Q: The target is a GCN5 family acetyltransferase from Gammaproteobacteria.

Target sequence: MLITLTDVTKNNYEAVCDLSVTDEQLSYVAENVYSIVQSKFNPSYQTRAICLNGEPVGFFMWVPDADRRITIWRFMIDQSHQKKNIGRKALALAIDEIGRTDQLEGNSNLL

Starting minibinder: DDEKFKGAINVKFGNVYLALAVVARPDGVDIYIRDLDDDDEPLKISIDKKKKENKVEVEPEGDEIIITIEKNGKEIRIPAKKINIDFPDLD

Here is the predicted structure of the unmutated complex.
């Protein structure tokens, strides 16, 4: 089982938008389509697909909110992929990629 | 390793339910992350005390808690909602 983080692209955004949460979770997890539209109007937001063996199964955003500070936001795993350790693995990968980005090195913001 | 989770903070982050255990050691702090609905081996994030830019903080903010990880000069915020579900602790 290979968990990876990828860009949201013209080739995968529909699959990302089709990911779903339970009806209860809709009250506190925004739909991915909303987040992707939000990123069009906030270019510093980074949308990320969480992939299982190359297929989108989750989503989150990097949201810069201060110098050298990124908030991980809108984190979701598709309801059919719960209980597979995807959430903790994806979170660990997100922390690692933010820590490794040259755009955040030192005192720089994301971008 | 279940012993490390006796004092864990149970959180909802997005639609994912996690337990976070923070374990101090003489030269740093380890953060262990486990999915609440799974008993697989936890993931570990190690923060060395010798680097003043590497730290972990947990602070309340409204009805959320903010877990802040400073790693390699970057500050990574994880806003989560504390939940009062006890971790499975076999006493």
């Amino acid at each position: 089982m290979l968990i990876t983080l990828t860009d949201v692209t013209k080739n995968n955004y529909e699959a990302v938008c089709d990911l779903s949460v339970t009806d209860e979770q809709l009250s506190y997890v925004a739909e991915n389509v909303y987040s992707i539209v939000q990123s069009k109007f906030n270019p510093s937001y980074q949308t990320r697909a969480i992939c299982l063996n190359g297929e989108p199964v989750g989503f989150f955003m990097w949201v810069p909110d201060a110098d050298r500070r990124i908030t991980i936001w809108r984190f979701m795993i598709d309801q059919s992929h719960q209980k597979k350790n995807i959430g903790r693995k994806a979170l660990a990968l997100a922390i690692d990629e933010i820590g490794r980005t040259d755009q955040l090195e030192g005192n720089s913001n994301l971008l | 390793d279940d012993e490390k989770f006796k004092g864990a903070i149970n959180v909802k982050f997005g639609n994912v339910y996690l337990a976070l255990a923070v374990v101090a050691r003489p030269d740093g702090v380890d953060i262990y992350i486990r999915d609440l609905d799974d008993d697989d081996e936890p993931l570990k994030i190690s923060i060395d005390k010798k680097k003043k830019e590497n730290k972990v903080e947990v602070e309340p903010e409204g009805d959320e808690i903010i877990i802040t990880i400073e790693k390699n000069g970057k500050e990574i915020r994880i806003p989560a909602k504390k939940i009062n579900i006890d971790f499975p602790d076999l006493d």

A: All the structures and binding outcomes discussed here are computed by a model, and none is measured.

Q: What happens with the binder changes Asn15→Val and Arg34→Met?

A: Asn15, in a loop, hydrogen-bonds to target Gln25 and the Ile77 backbone, while strand residue Arg34 only grazes target Arg88. Computed binding goes down sharply, so the starting design remains the incumbent. Val15 still packs there but cannot make those side-chain bonds, a plausible cause.

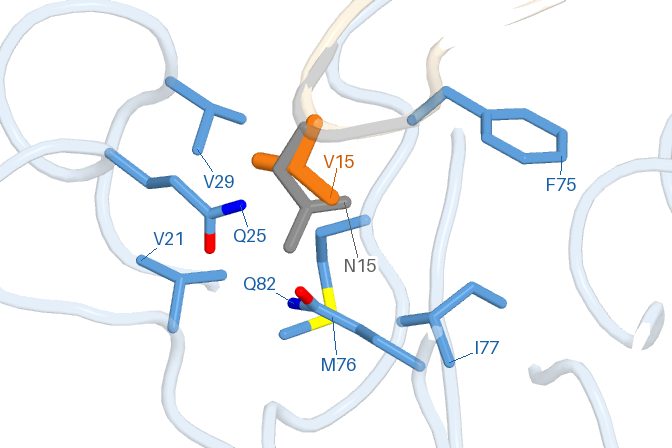
Asn15→Val near target Gln25 and Ile77, with the old side chain gray, the new one orange and target residues blue. Only one of the repeated predictions is pictured each time, with dashes for its possible hydrogen bonds; the text follows the consensus of the predictions, so the two can differ.

Q: What about Ile33→Gln with Lys74→Arg?

A: Both sit on strands: Ile33 touches target Leu91, and Lys74 meets target Gly99, Leu104 and the Thr101 backbone. This design is far less likely to bind, by the model. No reliable pose emerges, perhaps because polar glutamine suits a hydrophobic contact poorly.

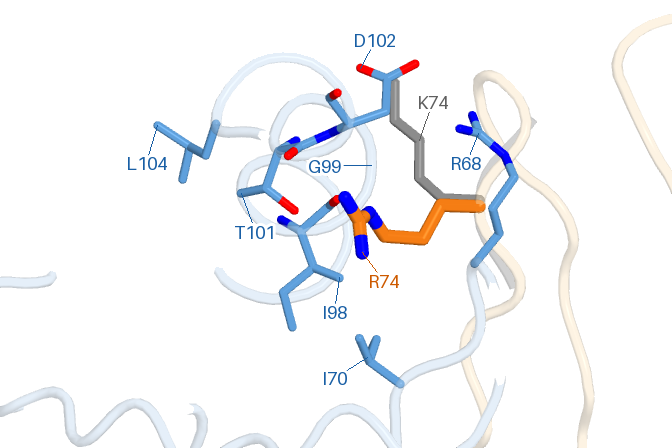
Lys74→Arg with target Gly99, Thr101 and Leu104.

Q: And Ile33→Gln with Phe13→Lys?

A: Strand residue Phe13 lies against target Ile72, Phe75 and Leu91, sharing the last with binder Ile33. The pair is predicted to diminish binding greatly. The binder's placement is uncertain, but burying charged and polar groups here is probably costly.

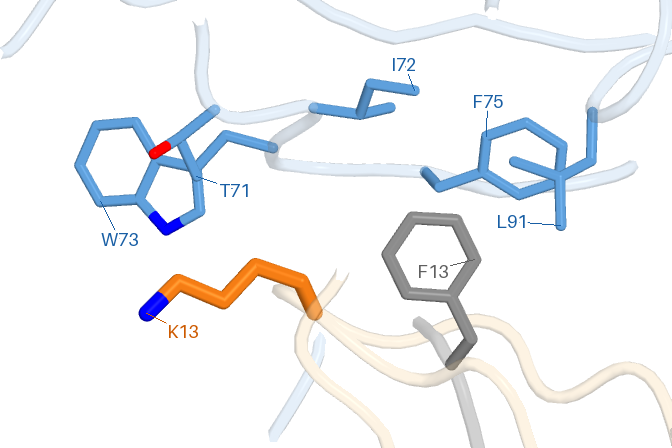
Phe13→Lys, overlaid on the earlier pose, with target Ile72, Phe75 and Leu91.

Q: How do Phe13→Leu and Leu43→Val fare?

A: Phe13 occupies that hydrophobic patch, and Leu43, on another strand, rests against the target helix at Arg88 and Lys89. The modelled interface improves, making this the incumbent. Leu13 keeps target Phe75 and Leu91, while Val43 adds target Ala92. Binder Ile33 also gains Ala92, and binder Ile45 reaches target Ile95. Smaller hydrophobic side chains may let the sheet settle closer, though neither change can be credited alone.

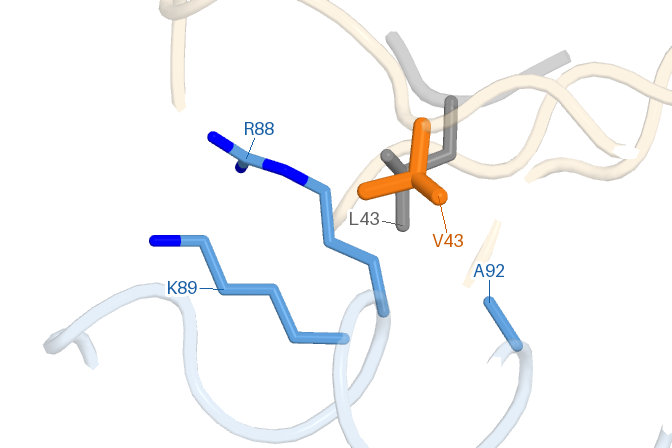
Leu43→Val beside target Arg88, Lys89 and Ala92.

Q: From there, what do Asn15→His and Lys74→Leu do?

A: Asn15 bonds to target Gln25 and Ile77, and Lys74 to the target's Thr101 backbone. Computed binding goes down. His15 touches target Val21, Tyr28 and Met76, and Leu74 finds neighbors including target Ile70 and Ile98, but this packing apparently fails to repay the lost hydrogen bonds.

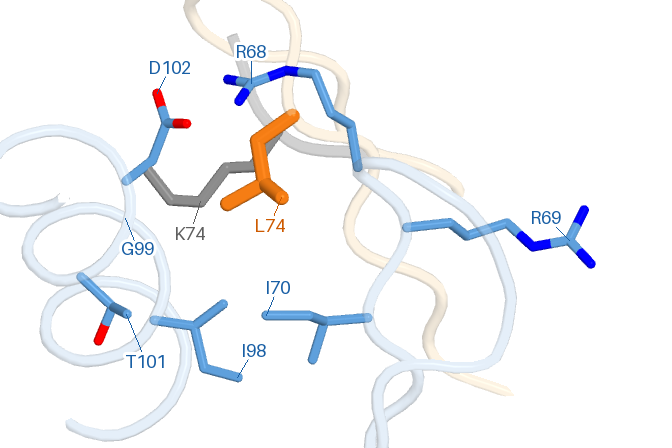
Lys74→Leu among target Ile70, Ile98 and Thr101.

Q: What of Ile33→Pro with Asp40→Glu?

A: Ile33 contacts target Arg88, Leu91 and Ala92, and loop residue Asp40 hydrogen-bonds to target Asn85. By the model, binding becomes much less likely, with no dependable pose. Proline lacks a backbone NH and may disrupt the strand.

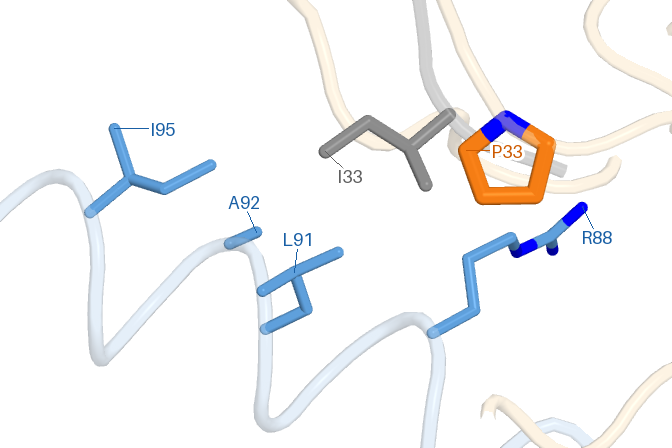
Ile33→Pro with target Arg88, Leu91 and Ala92.

Q: And Asp35→Pro with Ile45→Glu?

A: Both are strand positions: Asp35 forms a salt bridge with target Arg88, and Ile45 leans on target Ala92 and Ile95. The modelled interface deteriorates severely. Pro35 loses the bridge, as does binder Asp38, and Glu45 brings negative charge near target Asp96. Lost attraction and new repulsion could both contribute.

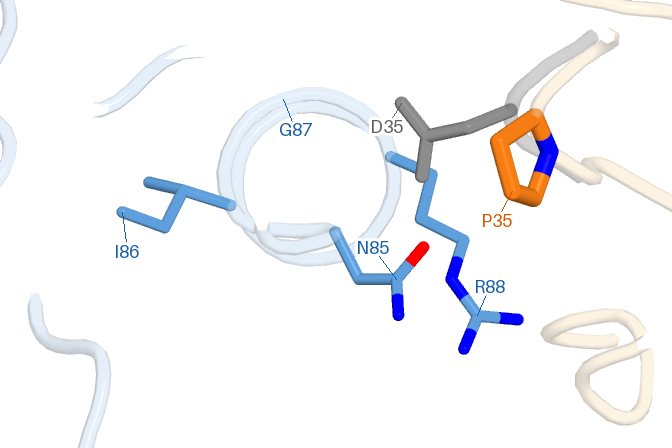
Asp35→Pro beside target Asn85 and Arg88.

Q: What follows from Ile69→Arg and Lys74→Phe?

A: Strand residue Ile69 touches target Ile95, while Lys74 bonds to target Thr101. Computed binding drops steeply. Arg69 finds no lasting partner, and Phe74 only rests on target Gly99, suggesting that a hydrophobic contact and a hydrogen bond are surrendered for little return.

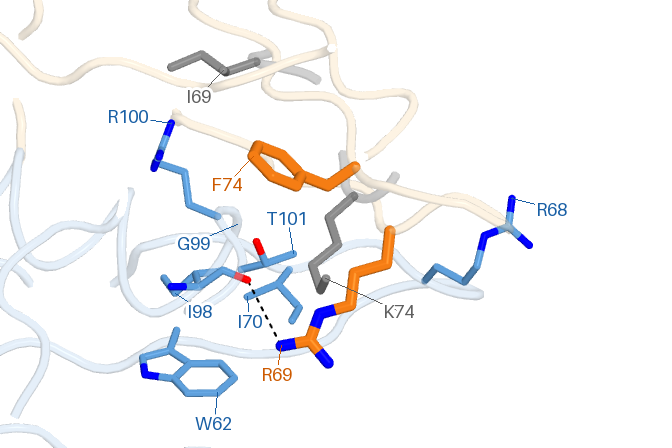
Lys74→Phe and Ile69→Arg with target Ile98, Gly99 and Thr101.

Q: How about Ile45→Ala and Lys74→Glu?

A: Ile45 covers target Ala92 and Ile95, and Lys74 reaches target Thr101. These changes are predicted to diminish binding substantially. Neither new residue holds a contact, the binder shifts, and its Asp35 loses the bridge to target Arg88. Alanine may be too short to reach the helix.

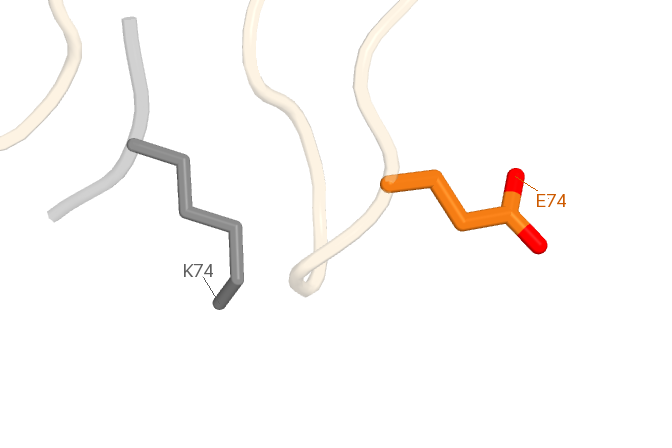
Lys74→Glu, with the old binder overlaid on the new pose and no target residue near enough to draw.

Q: What do Lys71→Ser and Pro79→Tyr bring?

A: These strand residues touch target Gly99 and Thr71, respectively. The design is less likely to bind, by the model. Tyr79 retains its partner, but Ser71 and binder Asn72 no longer pack against Gly99, which may loosen that end of the interface.

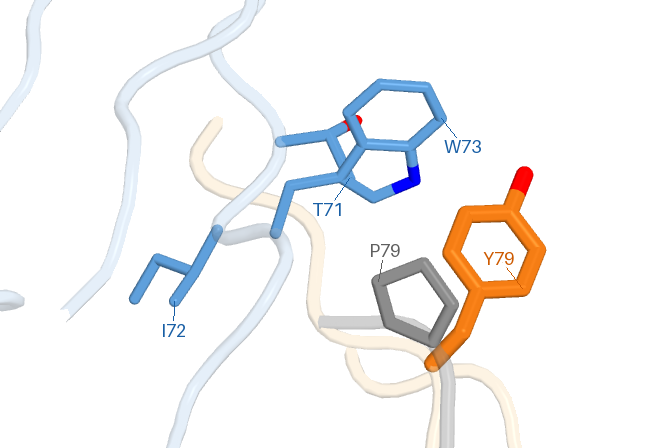
Pro79→Tyr near target Thr71, Ile72 and Trp73.

Q: And Leu13→Ala with Pro79→Ser?

A: Leu13 nestles against target Phe75 and Leu91, and Pro79 against target Thr71. The modelled interface deteriorates greatly. Ala13 merely brushes the target and Ser79 has no consistent contact, so both are probably too small to preserve the packing.

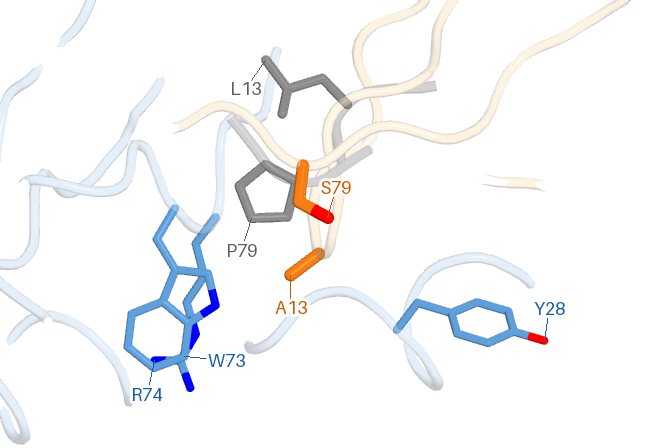
Leu13→Ala and Pro79→Ser, with the old binder overlaid on the new pose, near target Tyr28, Trp73 and Arg74.

Q: What happens with Gly14→Val and Asn15→Ile?

A: Gly14 skims target Tyr28, Val29 and Phe75, while Asn15 bonds to target Gln25 and Ile77. Computed binding falls a long way, leaving no trustworthy pose. Adjacent branched side chains may strain the loop, and isoleucine cannot replace asparagine's hydrogen bonds.

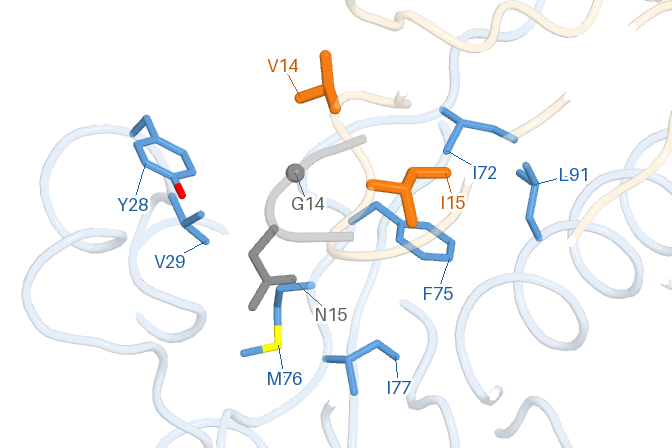
Asn15→Ile and Gly14→Val, overlaid on the earlier pose, with target Tyr28, Phe75 and Ile77.

Q: What about Asn15→Asp with Gly73→Ala?

A: Asn15 has those same bonds, and loop residue Gly73 scarcely meets target Arg68. The model makes binding far less likely and cannot place the binder reliably. Aspartate lacks the amide's hydrogen-bond donor, which may matter, although alanine could also hinder the other loop.

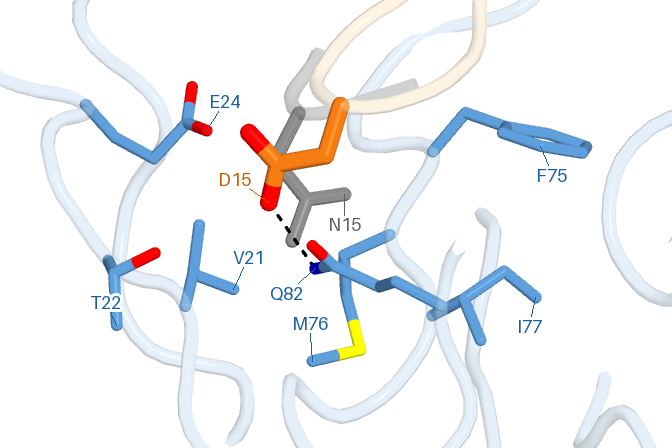
Asn15→Asp near target Glu24, Met76 and Ile77.

Q: How do Asp38→Ser and Ile45→Val fare?

A: Loop residue Asp38 hydrogen-bonds to target Asn85 and pairs with the charge of target Arg88, while Ile45 meets target Ala92 and Ile95. Together the changes are predicted to boost binding, and this becomes the incumbent. Ser38 keeps the hydrogen bond without the salt bridge, Val45 keeps both partners, and binder Lys71 gains a salt bridge to target Asp96. That bridge may help, though the changes' separate effects are unknown.

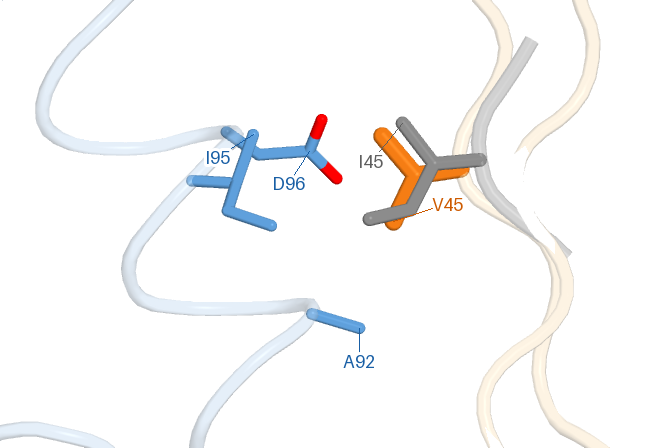
Ile45→Val with target Ala92, Ile95 and Asp96.

Q: On that design, what do Ile69→Leu and Pro79→Arg do?

A: Ile69 contacts target Ile95, and Pro79 target Thr71. Computed binding goes down. Leu69 retains its partner, but Arg79 only grazes target Ile72. Binder Arg77 loses its hydrogen bond to Thr71 and binder Ile78 leaves Ile95, suggesting that their strand sits less well.

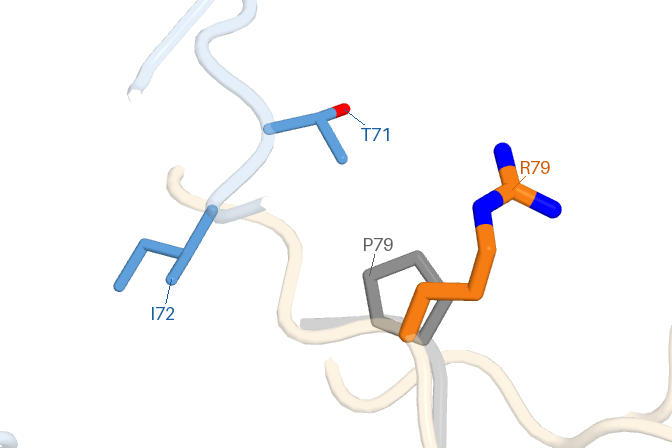
Pro79→Arg beside target Thr71 and Ile72.

Q: And Asp35→Leu with Asn72→Ser?

A: Asp35 engages both the charge and backbone of target Arg88, and loop residue Asn72 bonds to the target's Gly99 backbone. The modelled interface deteriorates sharply. Leu35 touches only target Asn85, and the Ser72 backbone bonds to target Arg68 instead. Losing the charge pair is a likely contributor.

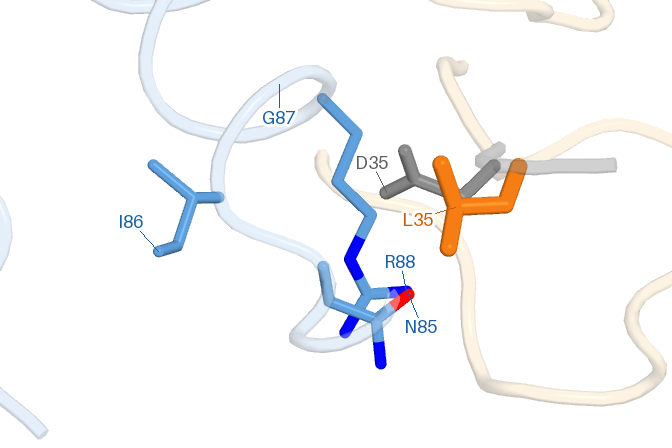
Asp35→Leu near target Asn85 and Arg88.

Q: What comes of Asp35→Tyr and Arg77→Asp?

A: Asp35 pairs with target Arg88. Strand residue Arg77 bridges to target Asp65 and hydrogen-bonds to target Thr71 and the Ile70 and Ile72 backbones. Computed binding plunges, and no pose is convincing. Both salt bridges presumably vanish, and Asp77 may repel target Asp65.

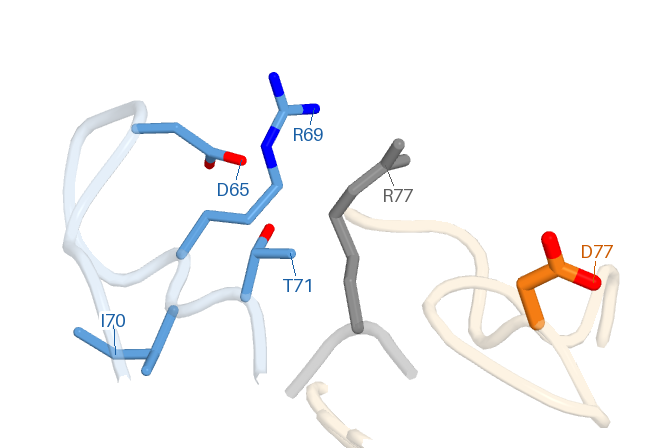
Arg77→Asp, overlaid on the earlier pose, with target Asp65, Arg69 and Thr71.

Q: How about Leu18→Gln with Lys74→Tyr?

A: Strand residue Leu18 lies against target Gly87 and Arg88, and Lys74 now touches target Gly99. This design is much less likely to bind, by the model. With no settled pose, contacts cannot explain why, though glutamine may weaken packing against the helix.

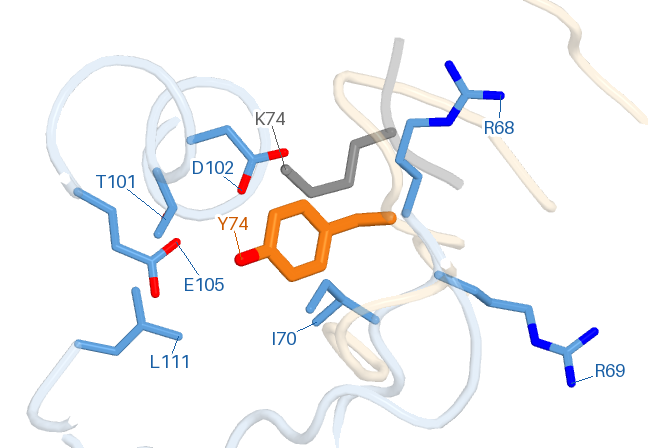
Lys74→Tyr, overlaid on the earlier pose, with target Arg68, Thr101 and Asp102.

Q: Which design is best overall?

A: The incumbent carrying Phe13→Leu, Asp38→Ser, Leu43→Val and Ile45→Val. Its predicted interface is confident, and its computed binding is far above the starting design's.

Final sequence: DDEKFKGAINVKLGNVYLALAVVARPDGVDIYIRDLDSDDEPVKVSIDKKKKENKVEVEPEGDEIIITIEKNGKEIRIPAKKINIDFPDLD

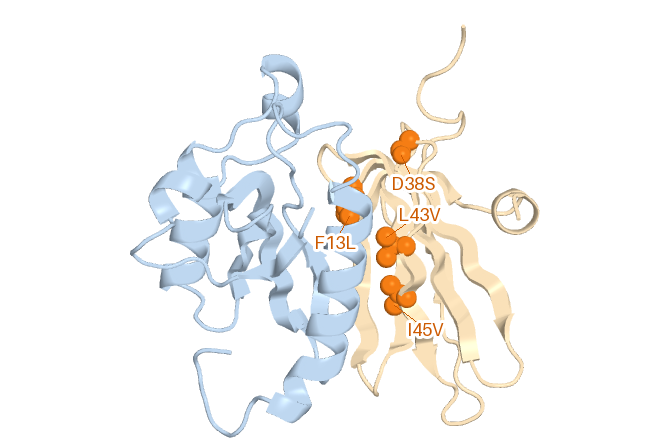
The final complex, with the target pale blue, the binder pale orange and the changed side chains as orange spheres.

Q: What does this target want from a binder?

A: The predictions favor a hydrophobic sheet face against target Phe75 and the helix from Gly87 to Ile95. On the binder, that means leucine at 13 and 18, isoleucine at 33 and 69, and valine at 43 and 45. Binder Glu75 and Arg77 also pair backbones with the target from Arg68 to Ile72, while binder Ile76 and Ile78 pack against target Ile72 and Ile95.

Around that core, they favor matched polar groups: binder Asn15 for target Gln25 and the Ile77 backbone, binder Ser38 and Asp40 for target Asn85, and salt bridges from binder Asp35, Lys71 and Arg77 to target Arg88, Asp96 and Asp65, respectively.

They disfavor polar residues or alanine on the hydrophobic face, proline at 33 or 35, and replacing binder Asn15, Asp35, Lys74, Arg77 or Pro79. Because the changes come in pairs, each preference at a single position remains an inference.